# Designing an antibody Fv against a HEPN domain-containing protein

The target was a HEPN domain-containing protein from a Chloroflexia bacterium.

Target sequence: MIRGRDFLPVGQFLEKLAGEASERTRTGRAYYAAFLEARQFCEDRLGYERVKSGGEHVTVPRLMATVDAKLEVDLAFLRQLRNHADYDLHFAEETIWLQLLDAVDQANEIIARLDELAAPGTDA

Starting Fv, numbered sequentially along each chain: VH: EVHLVESGGALVKPGGSLKLSCAASGFTFSDKNMSWVRQTPDKRLEWVATIYAPLNRKYYPDSVKGQFTISRDNAKNTLYLQMSSLKSEDTAMYYCSIRLGFSSVYWGQGTSVTVSS VL: DVLMTQTPLSLPVSLGDQASISCKSSQSLLNSYWANKLEWYLQKPGQSPKLLVYKISSRASGVPDRFSGSGSGTDFTLKISRVEAEDLGTYYCFQDLGITHAFGGGTKLEIK

This is the structural model for those sequences.
Amino acid sequence: MIRGRDFLPVGQFLEKLAGEASERTRTGRAYYAAFLEARQFCEDRLGYERVKSGGEHVTVPRLMATVDAKLEVDLAFLRQLRNHADYDLHFAEETIWLQLLDAVDQANEIIARLDELAAPGTDA
Amino acid sequence: EVHLVESGGALVKPGGSLKLSCAASGFTFSDKNMSWVRQTPDKRLEWVATIYAPLNRKYYPDSVKGQFTISRDNAKNTLYLQMSSLKSEDTAMYYCSIRLGFSSVYWGQGTSVTVSS
Amino acid sequence: DVLMTQTPLSLPVSLGDQASISCKSSQSLLNSYWANKLEWYLQKPGQSPKLLVYKISSRASGVPDRFSGSGSGTDFTLKISRVEAEDLGTYYCFQDLGITHAFGGGTKLEIK
């Protein structure tokens, strides 16, 4: 069995390749790491039942908003970065590049917040 | 365990050149974003350069663009700042800094540059 | 380039007072990501600056909860609810816009 966070060490391997395709791929893995951890939290704590569609990429952030509105925003933003990385062959703004460089750190922050919310005795 | 040591600061005449070094240890150097920041005698902090890993994209404020060049040598774990056409306004303590994450930023102790006749 | 205007330049206080420091960015056209990359640093005499607050309002590790950051758009505030002697020094705001960065001019917090 695998957890969403298990995709993050793959990004360390991709750093050795250096280049645009590597950074775009790392961004995609960062998003899926954070999304899958959030989905697991929703299943474990929020009564979420999996659906057989891509709609869960919208549903999961909405459910996260019931416990932490920042998590909804952060997941949605990281998904937008993944969409840029996967589909935009050219970026209109150079600052999108700089945002991609933060993707792994953003995923780690989301996961750390999920771990904090899941900790025994933490109800706030 | 993060350790940053700046060196190469000196007294230099106007129009001169100087290359600063920042030796880094305690982390994986090659994939980190690093910056040079200076503090002038009046205690103002001024950003002067940033290099973004892994593509080594480099950015500068207009005040030093074309005058300063940031670079790095990943084999030596060392960040550099090449300064040219130095002016009295460039007199400052020069710090290197590294960002390991949103909440993890480290600064060295600085190296002093004085530009005076 | 971005200009960060920080006020006041000097802030004399008595221990136990509340202190408030303002920082205003010259750029108002930021997406929410870049606007969120605002930080506060404290520099004590003889030391390098230390990160206090990142992402507007998040405290760095080991920073007491008497420090709070707030703001949005171009207007940001650092508050210290009860000043202690260890809080004395110079405070700087910092804006990271990716391709350009800027510090505020500094606020010296000192005992009156």
């Amino acid at each position: 069995m695998i957890r969403g966070r298990d995709f993050l060490p793959v990004g360390q391997f991709l750093e050795k390749l250096a280049g645009e395709a590597s950074e775009r791929t790392r961004t995609g893995r960062a998003y899926y790491a954070a999304f899958l951890e959030a989905r697991q939290f929703c299943e474990d704590r929020l009564g979420y039942e999996r659906v057989k569609s891509g709609g869960e990429h919208v549903t999961v952030p909405r459910l996260m908003a019931t416990v932490d509105a920042k998590l909804e925003v952060d997941l949605a933003f990281l998904r937008q970065l993944r969409n840029h990385a996967d589909y935009d062959l050219h970026f209109a703004e150079e600052t999108i590049w700089l945002q991609l460089l933060d993707a792994v750190d953003q995923a780690n922050e989301i996961i750390a917040r999920l771990d904090e919310l899941a900790a025994p005795g933490t109800d706030a | 365990e993060v350790h940053l040591v700046e060196s190469g600061g000196a007294l230099v005449k106007p129009g001169g050149s100087l290359k600063l070094s920042c030796a880094a240890s305690g982390f994986t150097f090659s994939d980190k974003n690093m910056s040079w920041v200076r503090q002038t005698p009046d205690k103002r902090l001024e950003w002067v350069a940033t290099i973004y890993a892994p593509l080594n994209r480099k950015y500068y404020p207009d005040s030093v663009k074309g005058q300063f060049t940031i670079s790095r040598d990943n084999a030596k774990n060392t960040l550099y700042l090449q300064m040219s056409s130095l002016k009295s306004e460039d007199t400052a303590m020069y710090y290197c800094s590294i960002r390991l994450g949103f909440s993890s930023v480290y600064w060295g102790q600085g190296t002093s540059v004085t530009v005076s006749s | 380039d971005v200009l960060m205007t920080q006020t006041p330049l000097s802030l004399p206080v008595s221990l136990g007072d509340q202190a408030s420091i303002s920082c205003k960015s010259s750029q108002s056209l930021l997406n929410s990501y870049w606007a969120n990359k605002l930080e506060w640093y404290l520099q004590k005499p003889g030391q390098s600056p230390k990160l206090l607050v990142y992402k507007i309002s998040s405290r760095a590790s080991g920073v007491p909860d008497r420090f709070s950051g707030s703001g949005s758009g171009t207007d940001f505030t650092l508050k210290i609810s009860r000043v202690e002697a260890e809080d004395l020094g110079t405070y700087y705001c910092f804006q990271d816009l990716g391709i350009t960065h800027a510090f505020g001019g500094g606020t010296k917090l000192e005992i009156k």

All structures and binding changes here were computed, not measured.

## Heavy CDR3 and CDR2

In round 1, the variant with heavy Tyr59 to Asp and heavy Phe102 to Trp was predicted to be less able to bind. No reliable pose emerged. Tyr59 had hydrogen-bonded to target Glu94, which Asp might repel, while Phe102 had rested on target Asp102, Asp105, Gln106 and Glu109.

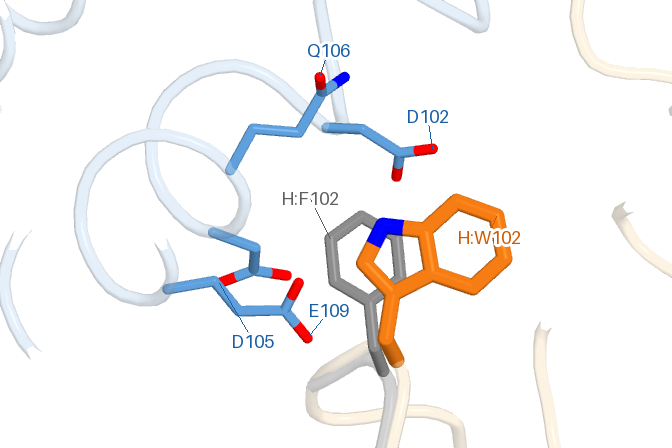
Heavy Phe102 to Trp, overlaid on the earlier pose near target Asp102, Asp105, Gln106 and Glu109, with the old side chain gray, the new orange and the target blue. The close-ups each come from a single predicted structure, whose polar contacts are dashed; a bond that most other predictions lack is treated as absent in the text.

Bottom line on round 2, heavy Gly101 to Ala, heavy Phe102 to Tyr and light Tyr54 to Arg: poorer predicted binding. Gly101 had grazed target Asp105, and framework Tyr54 target Glu109. The variant's placement was too uncertain to show a cause.

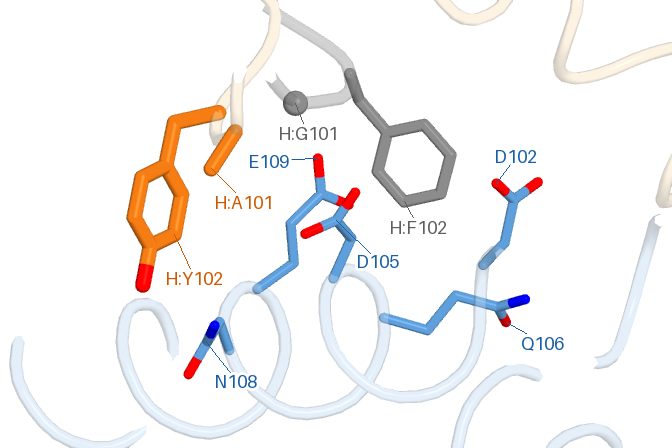
Heavy Phe102 to Tyr and Gly101 to Ala, overlaid on the earlier pose near target Asp102, Asp105 and Glu109.

In round 3, the sequence containing heavy Ala53 to Asp was modelled as binding more tightly and became the template, the design that later substitutions built on. Ala53 had brushed target Leu101, whereas Asp made no lasting contact. Heavy Asp31 left target Glu15, possibly easing repulsion, but the contacts offered no firm explanation.

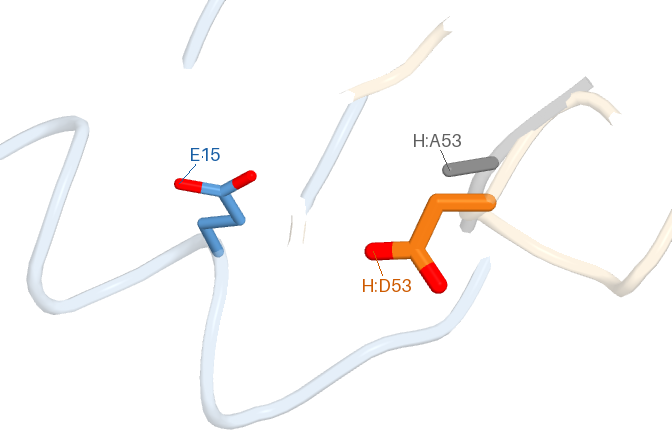
Heavy Ala53 to Asp, shown with target Glu15.

In round 4, the computed effect of heavy Arg57 to Leu and heavy Gly101 to Ser was an improvement, and both were kept. Position 57 traded a salt bridge with target Glu94 for glancing contact with target Glu94, Trp97 and Leu98. Ser101 still only grazed target Asp105, but the backbone of heavy Phe102 gained a hydrogen bond to it. That may have helped, even as heavy Asp31 returned to target Glu15.

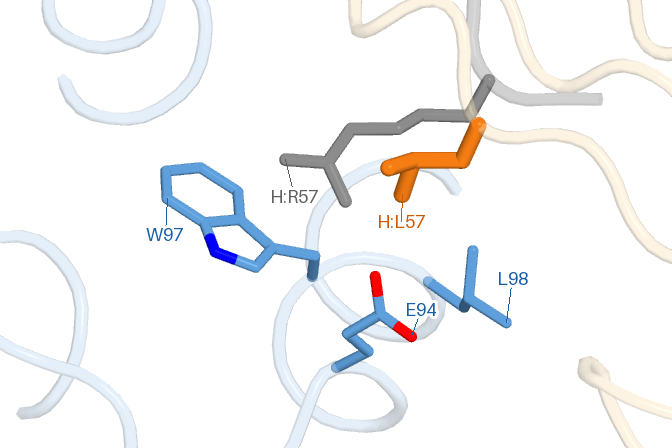
Heavy Arg57 to Leu, beside target Glu94, Trp97 and Leu98.

## Around the target's acidic helix

Introducing heavy Lys32 to Tyr and light Lys55 to His in round 5 gave looser predicted binding. Neither new residue held a contact. Lys32 had only skimmed target Glu15, but Lys55 had formed a salt bridge with target Glu109, which a mostly neutral His would struggle to replace. The backbone bond to target Asp105 also went, and a new hydrogen bond from light Tyr54 to Glu109 apparently did not compensate.

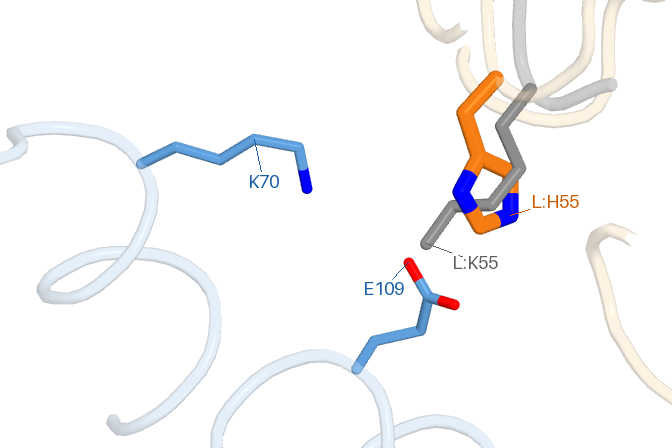
Light Lys55 to His, with target Lys70 and Glu109.

The round 6 variant, with heavy Phe102 to Tyr, heavy Ser104 to Lys and light Ile99 to Lys, was expected to be better able to bind and became the template. Tyr102 kept Phe's contacts except target Gln106. Lys99 settled against target Thr95, which Ile had only brushed, while Lys104 made no steady contact. Heavy Asp31 moved from target Glu15 to Ala18 and hydrogen-bonded to the target Gly19 backbone. Extra positive charge plausibly suited this acidic surface, though no substitution was isolated.

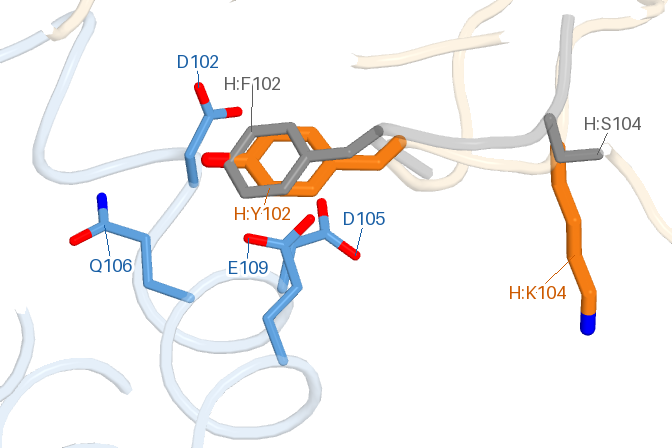
Heavy Phe102 to Tyr and Ser104 to Lys, near target Asp102, Asp105, Gln106 and Glu109.

## Heavy CDR1 and the target's Ala18–Gly19 loop

Bottom line on round 7, heavy Pro54 to Tyr and light Tyr54 to Phe: poorer computed binding. Pro had nestled among target Gly19, Glu20, Glu23 and Trp97. Tyr kept Gly19 and Trp97 and bonded to the Glu20 backbone, but heavy Asp31 lost its hold on the loop, perhaps displaced by the larger ring. Light Phe54 grazed target Glu109 as before.

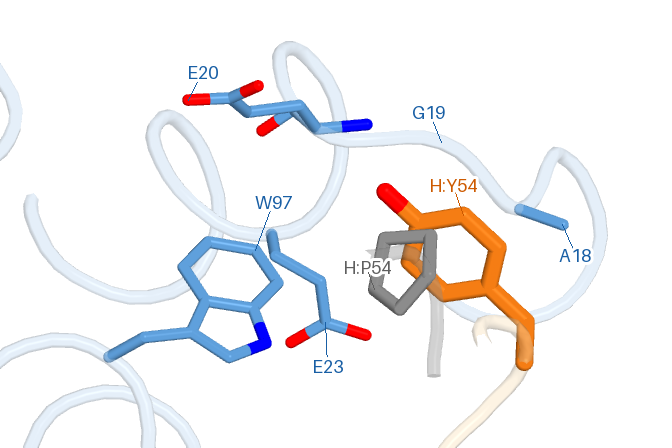
Heavy Pro54 to Tyr, among target Ala18, Gly19, Glu20, Glu23 and Trp97.

In round 8, the sequence containing heavy Asp31 to Gly, heavy Tyr102 to His and light Gly98 to Asn was predicted to bind far more loosely. His102 added hydrogen bonds to target Asp102 and Glu109, and Asn98 packed against target Leu98. However, Gly31 lost the loop contacts, and light Tyr33 lost its hydrogen bond to target Asp102. Those losses may have outweighed the gains.

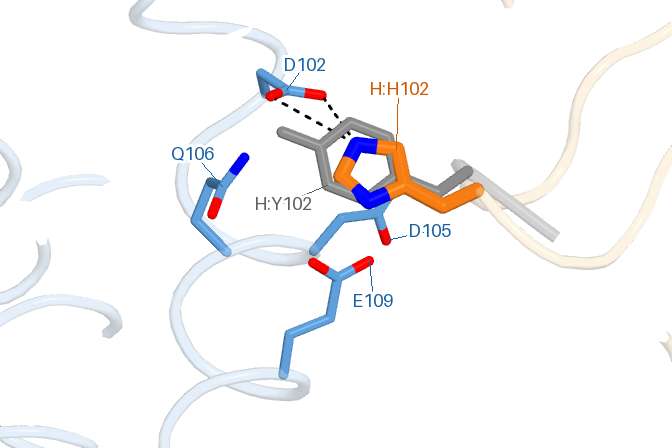
Heavy Tyr102 to His, beside target Asp102, Asp105, Gln106 and Glu109.

In round 9, the modelled effect of heavy Asp31 to Tyr and heavy Tyr59 to Arg was a large reduction in binding. Tyr31 lay against target Ala18 and Gly19 without the backbone hydrogen bond, and heavy Tyr52 slipped off target Leu101. Arg59 turned a hydrogen bond with target Glu94 into a salt bridge, so an extra charge pair was evidently not enough.

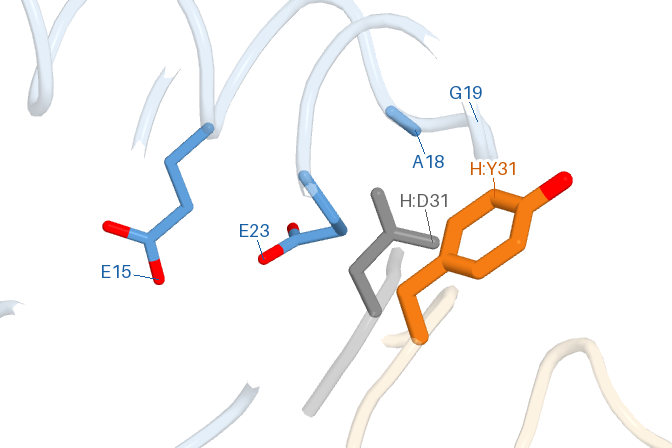
Heavy Asp31 to Tyr, near target Glu15, Ala18, Gly19 and Glu23.

## Light CDR1 and target Asp102

Introducing light Tyr33 to Leu alone in round 10 gave far looser predicted binding. Leu still touched target Phe77 and Gln99, and its backbone bonded to Gln99, but the hydrogen bond to target Asp102 vanished. This suggested that the site wanted a ring bearing a hydrogen-bond donor, beyond simple hydrophobic bulk.

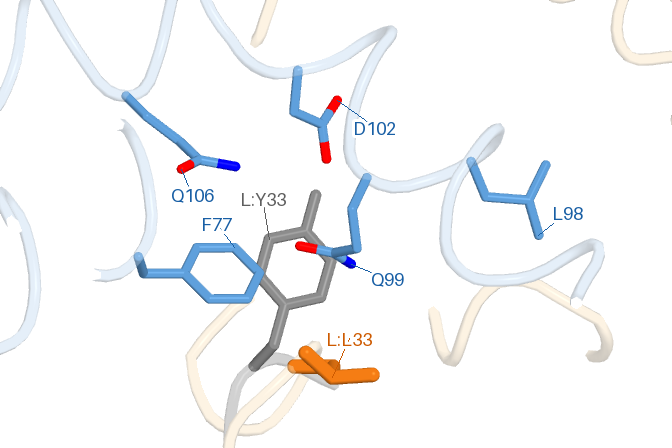
Light Tyr33 to Leu, with target Phe77, Gln99 and Asp102.

The round 11 variant, with heavy Tyr102 to Arg and light Tyr33 to Arg, was predicted to be much less able to bind. Arg102 formed salt bridges with target Asp102, Asp105 and Glu109, but gave up some packing and the backbone bond. Arg33 lost all of Tyr's contacts, which, given round 10, could have accounted for the drop by itself.

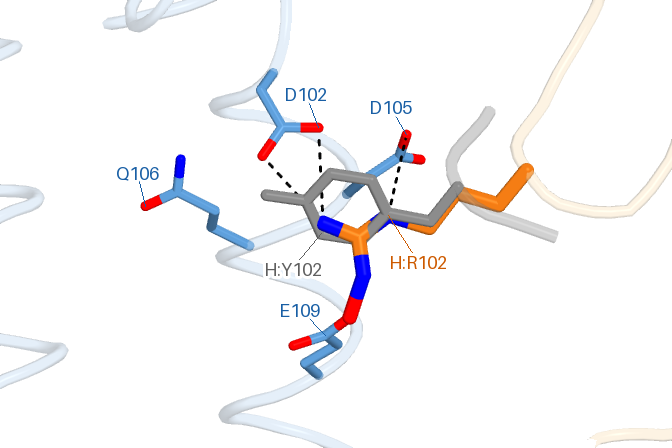
Heavy Tyr102 to Arg, facing target Asp102, Asp105, Gln106 and Glu109.

## Around target Trp97 and Leu98, and the light framework

Bottom line on round 12, heavy Leu55 to Arg and light Asn31 to Asp: improved predicted binding, and both joined the template. Arg preserved Leu's packing on target Glu20 and Trp97 and added a salt bridge to Glu20. Its long hydrocarbon stem and charged tip probably suited that mixed surface. Light Asp31, like Asn, only skimmed target Gln99.

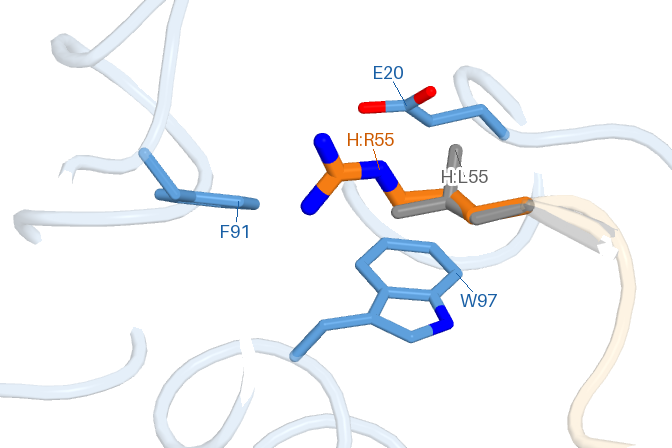
Heavy Leu55 to Arg, beside target Glu20, Phe91 and Trp97.

In round 13, the sequence containing heavy Tyr52 to Phe, heavy Pro54 to Tyr and light Lys99 to Leu was modelled as binding far more loosely. No trustworthy pose remained to explain it. The original residues had covered target Leu98 and Leu101, the patch around target Trp97, and target Thr95, respectively.

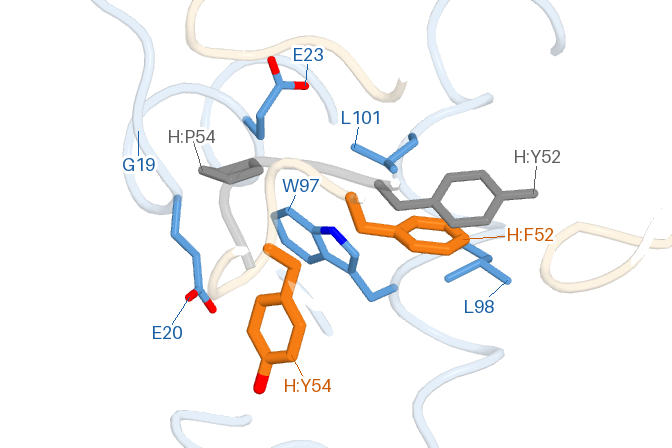
Heavy Pro54 to Tyr and Tyr52 to Phe, overlaid on the earlier pose near target Glu20, Trp97, Leu98 and Leu101.

In round 14, the computed effect of heavy Asp31 to Tyr, heavy Tyr52 to Ile and light Tyr33 to His was a large reduction. His33 kept Tyr's packing and its bond to target Asp102. The likelier causes were Tyr31, which lost the target loop, and Ile52, which scarcely reached the two target leucines the aromatic ring had covered.

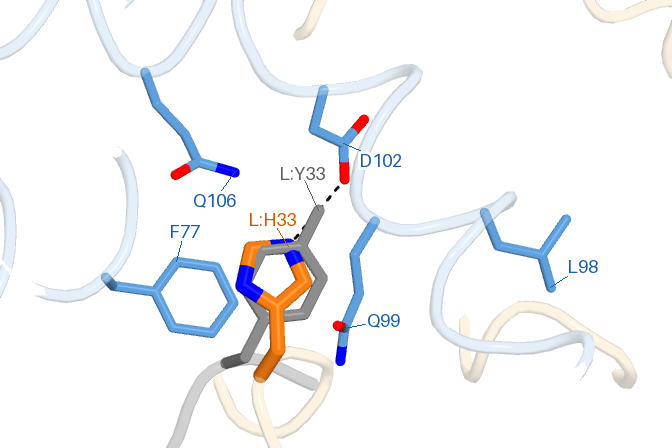
Light Tyr33 to His, with target Phe77, Gln99 and Asp102.

Introducing light Tyr54 to Leu in round 15 gave looser predicted binding. Only a faint contact with target Glu109 disappeared, which hardly explained the result. This framework ring may have supported neighboring loops.

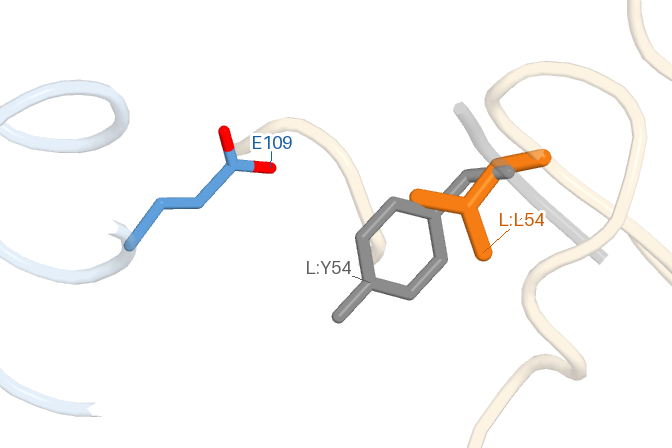
Light Tyr54 to Leu, near target Glu109.

The round 16 variant, with heavy Arg55 to Ser and heavy Ser101 to Met, was expected to be far less able to bind. Ser55 hydrogen-bonded to target Trp97 and touched target Leu101, while Met101 reached target Asn108. The salt bridge to target Glu20 and heavy Asp31's grip on the loop both disappeared, probably at greater cost.

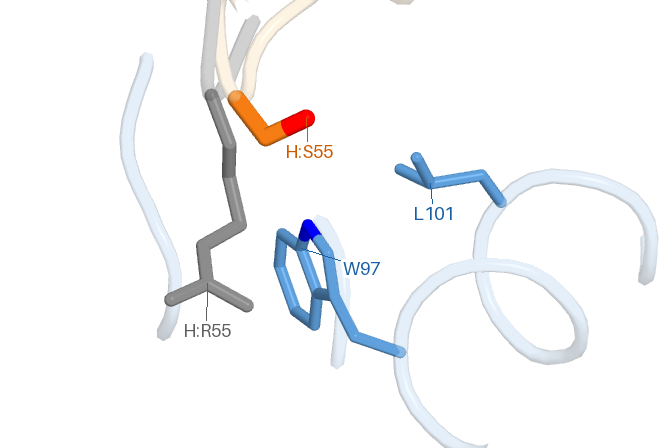
Heavy Arg55 to Ser, with the old binder overlaid on the new pose near target Trp97 and Leu101.

Bottom line on round 17, heavy Asp53 to Thr and light Gly98 to Asp: much poorer predicted binding, with no dependable pose. Asp53 had grazed target Trp97 and Leu101, and Gly98 target Leu98. A carboxylate beside that leucine might have been costly, but the cause stayed unresolved.

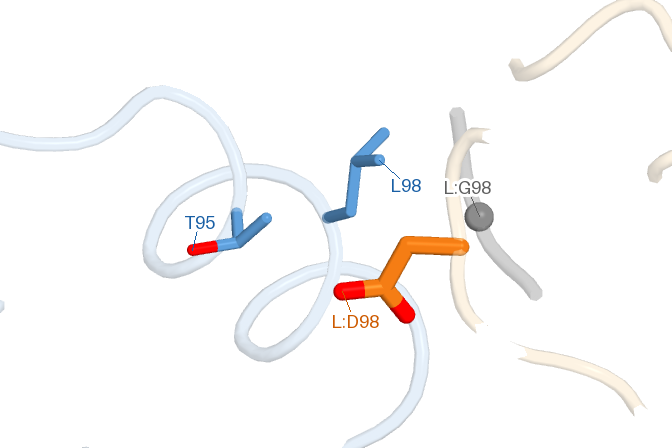
Light Gly98 to Asp, near target Thr95 and Leu98.

## The whole interface

The round 12 design was the best overall, with far better predicted binding than the start and a confidently modelled interface. It carried heavy Asp53, Arg55, Leu57, Ser101, Tyr102 and Lys104, plus light Asp31 and Lys99.

Final sequence: VH: EVHLVESGGALVKPGGSLKLSCAASGFTFSDKNMSWVRQTPDKRLEWVATIYDPRNLKYYPDSVKGQFTISRDNAKNTLYLQMSSLKSEDTAMYYCSIRLSYSKVYWGQGTSVTVSS VL: DVLMTQTPLSLPVSLGDQASISCKSSQSLLDSYWANKLEWYLQKPGQSPKLLVYKISSRASGVPDRFSGSGSGTDFTLKISRVEAEDLGTYYCFQDLGKTHAFGGGTKLEIK

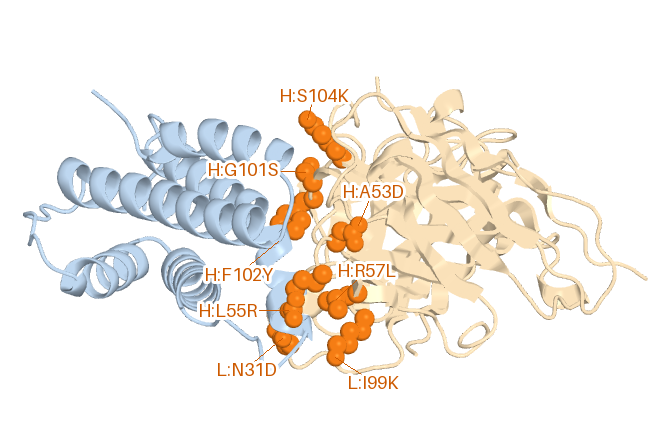
The final complex, with the target pale blue, the binder pale orange and the changed side chains as orange spheres.

The predictions favored covering the target's hydrophobic patch at Trp97, Leu98 and Leu101 with an aromatic heavy Tyr52, a compact heavy Pro54, heavy Leu57 and light Trp34. Light Tyr33 supplied a ring against target Phe77 and a donor for target Asp102. Heavy Tyr102 laid its ring along the acidic helix and bonded to target Asp105 through its backbone.

Around these, the favored design paired positive side chains with target acids: heavy Arg55 with Glu20, heavy Lys32 with Glu15, light Lys37 with Asp102 and light Lys55 with Glu109. Heavy Asp31 and Tyr59 added hydrogen bonds to the target's Gly19 backbone and Glu94.

The clearest substitutions to avoid were Leu at light 33 or 54, each tested alone. Replacing heavy Asp31 or Tyr52, enlarging heavy Pro54 and changing light Gly98 also fared badly, though only in combinations. New salt bridges looked most useful when the existing packing and hydrogen bonds survived.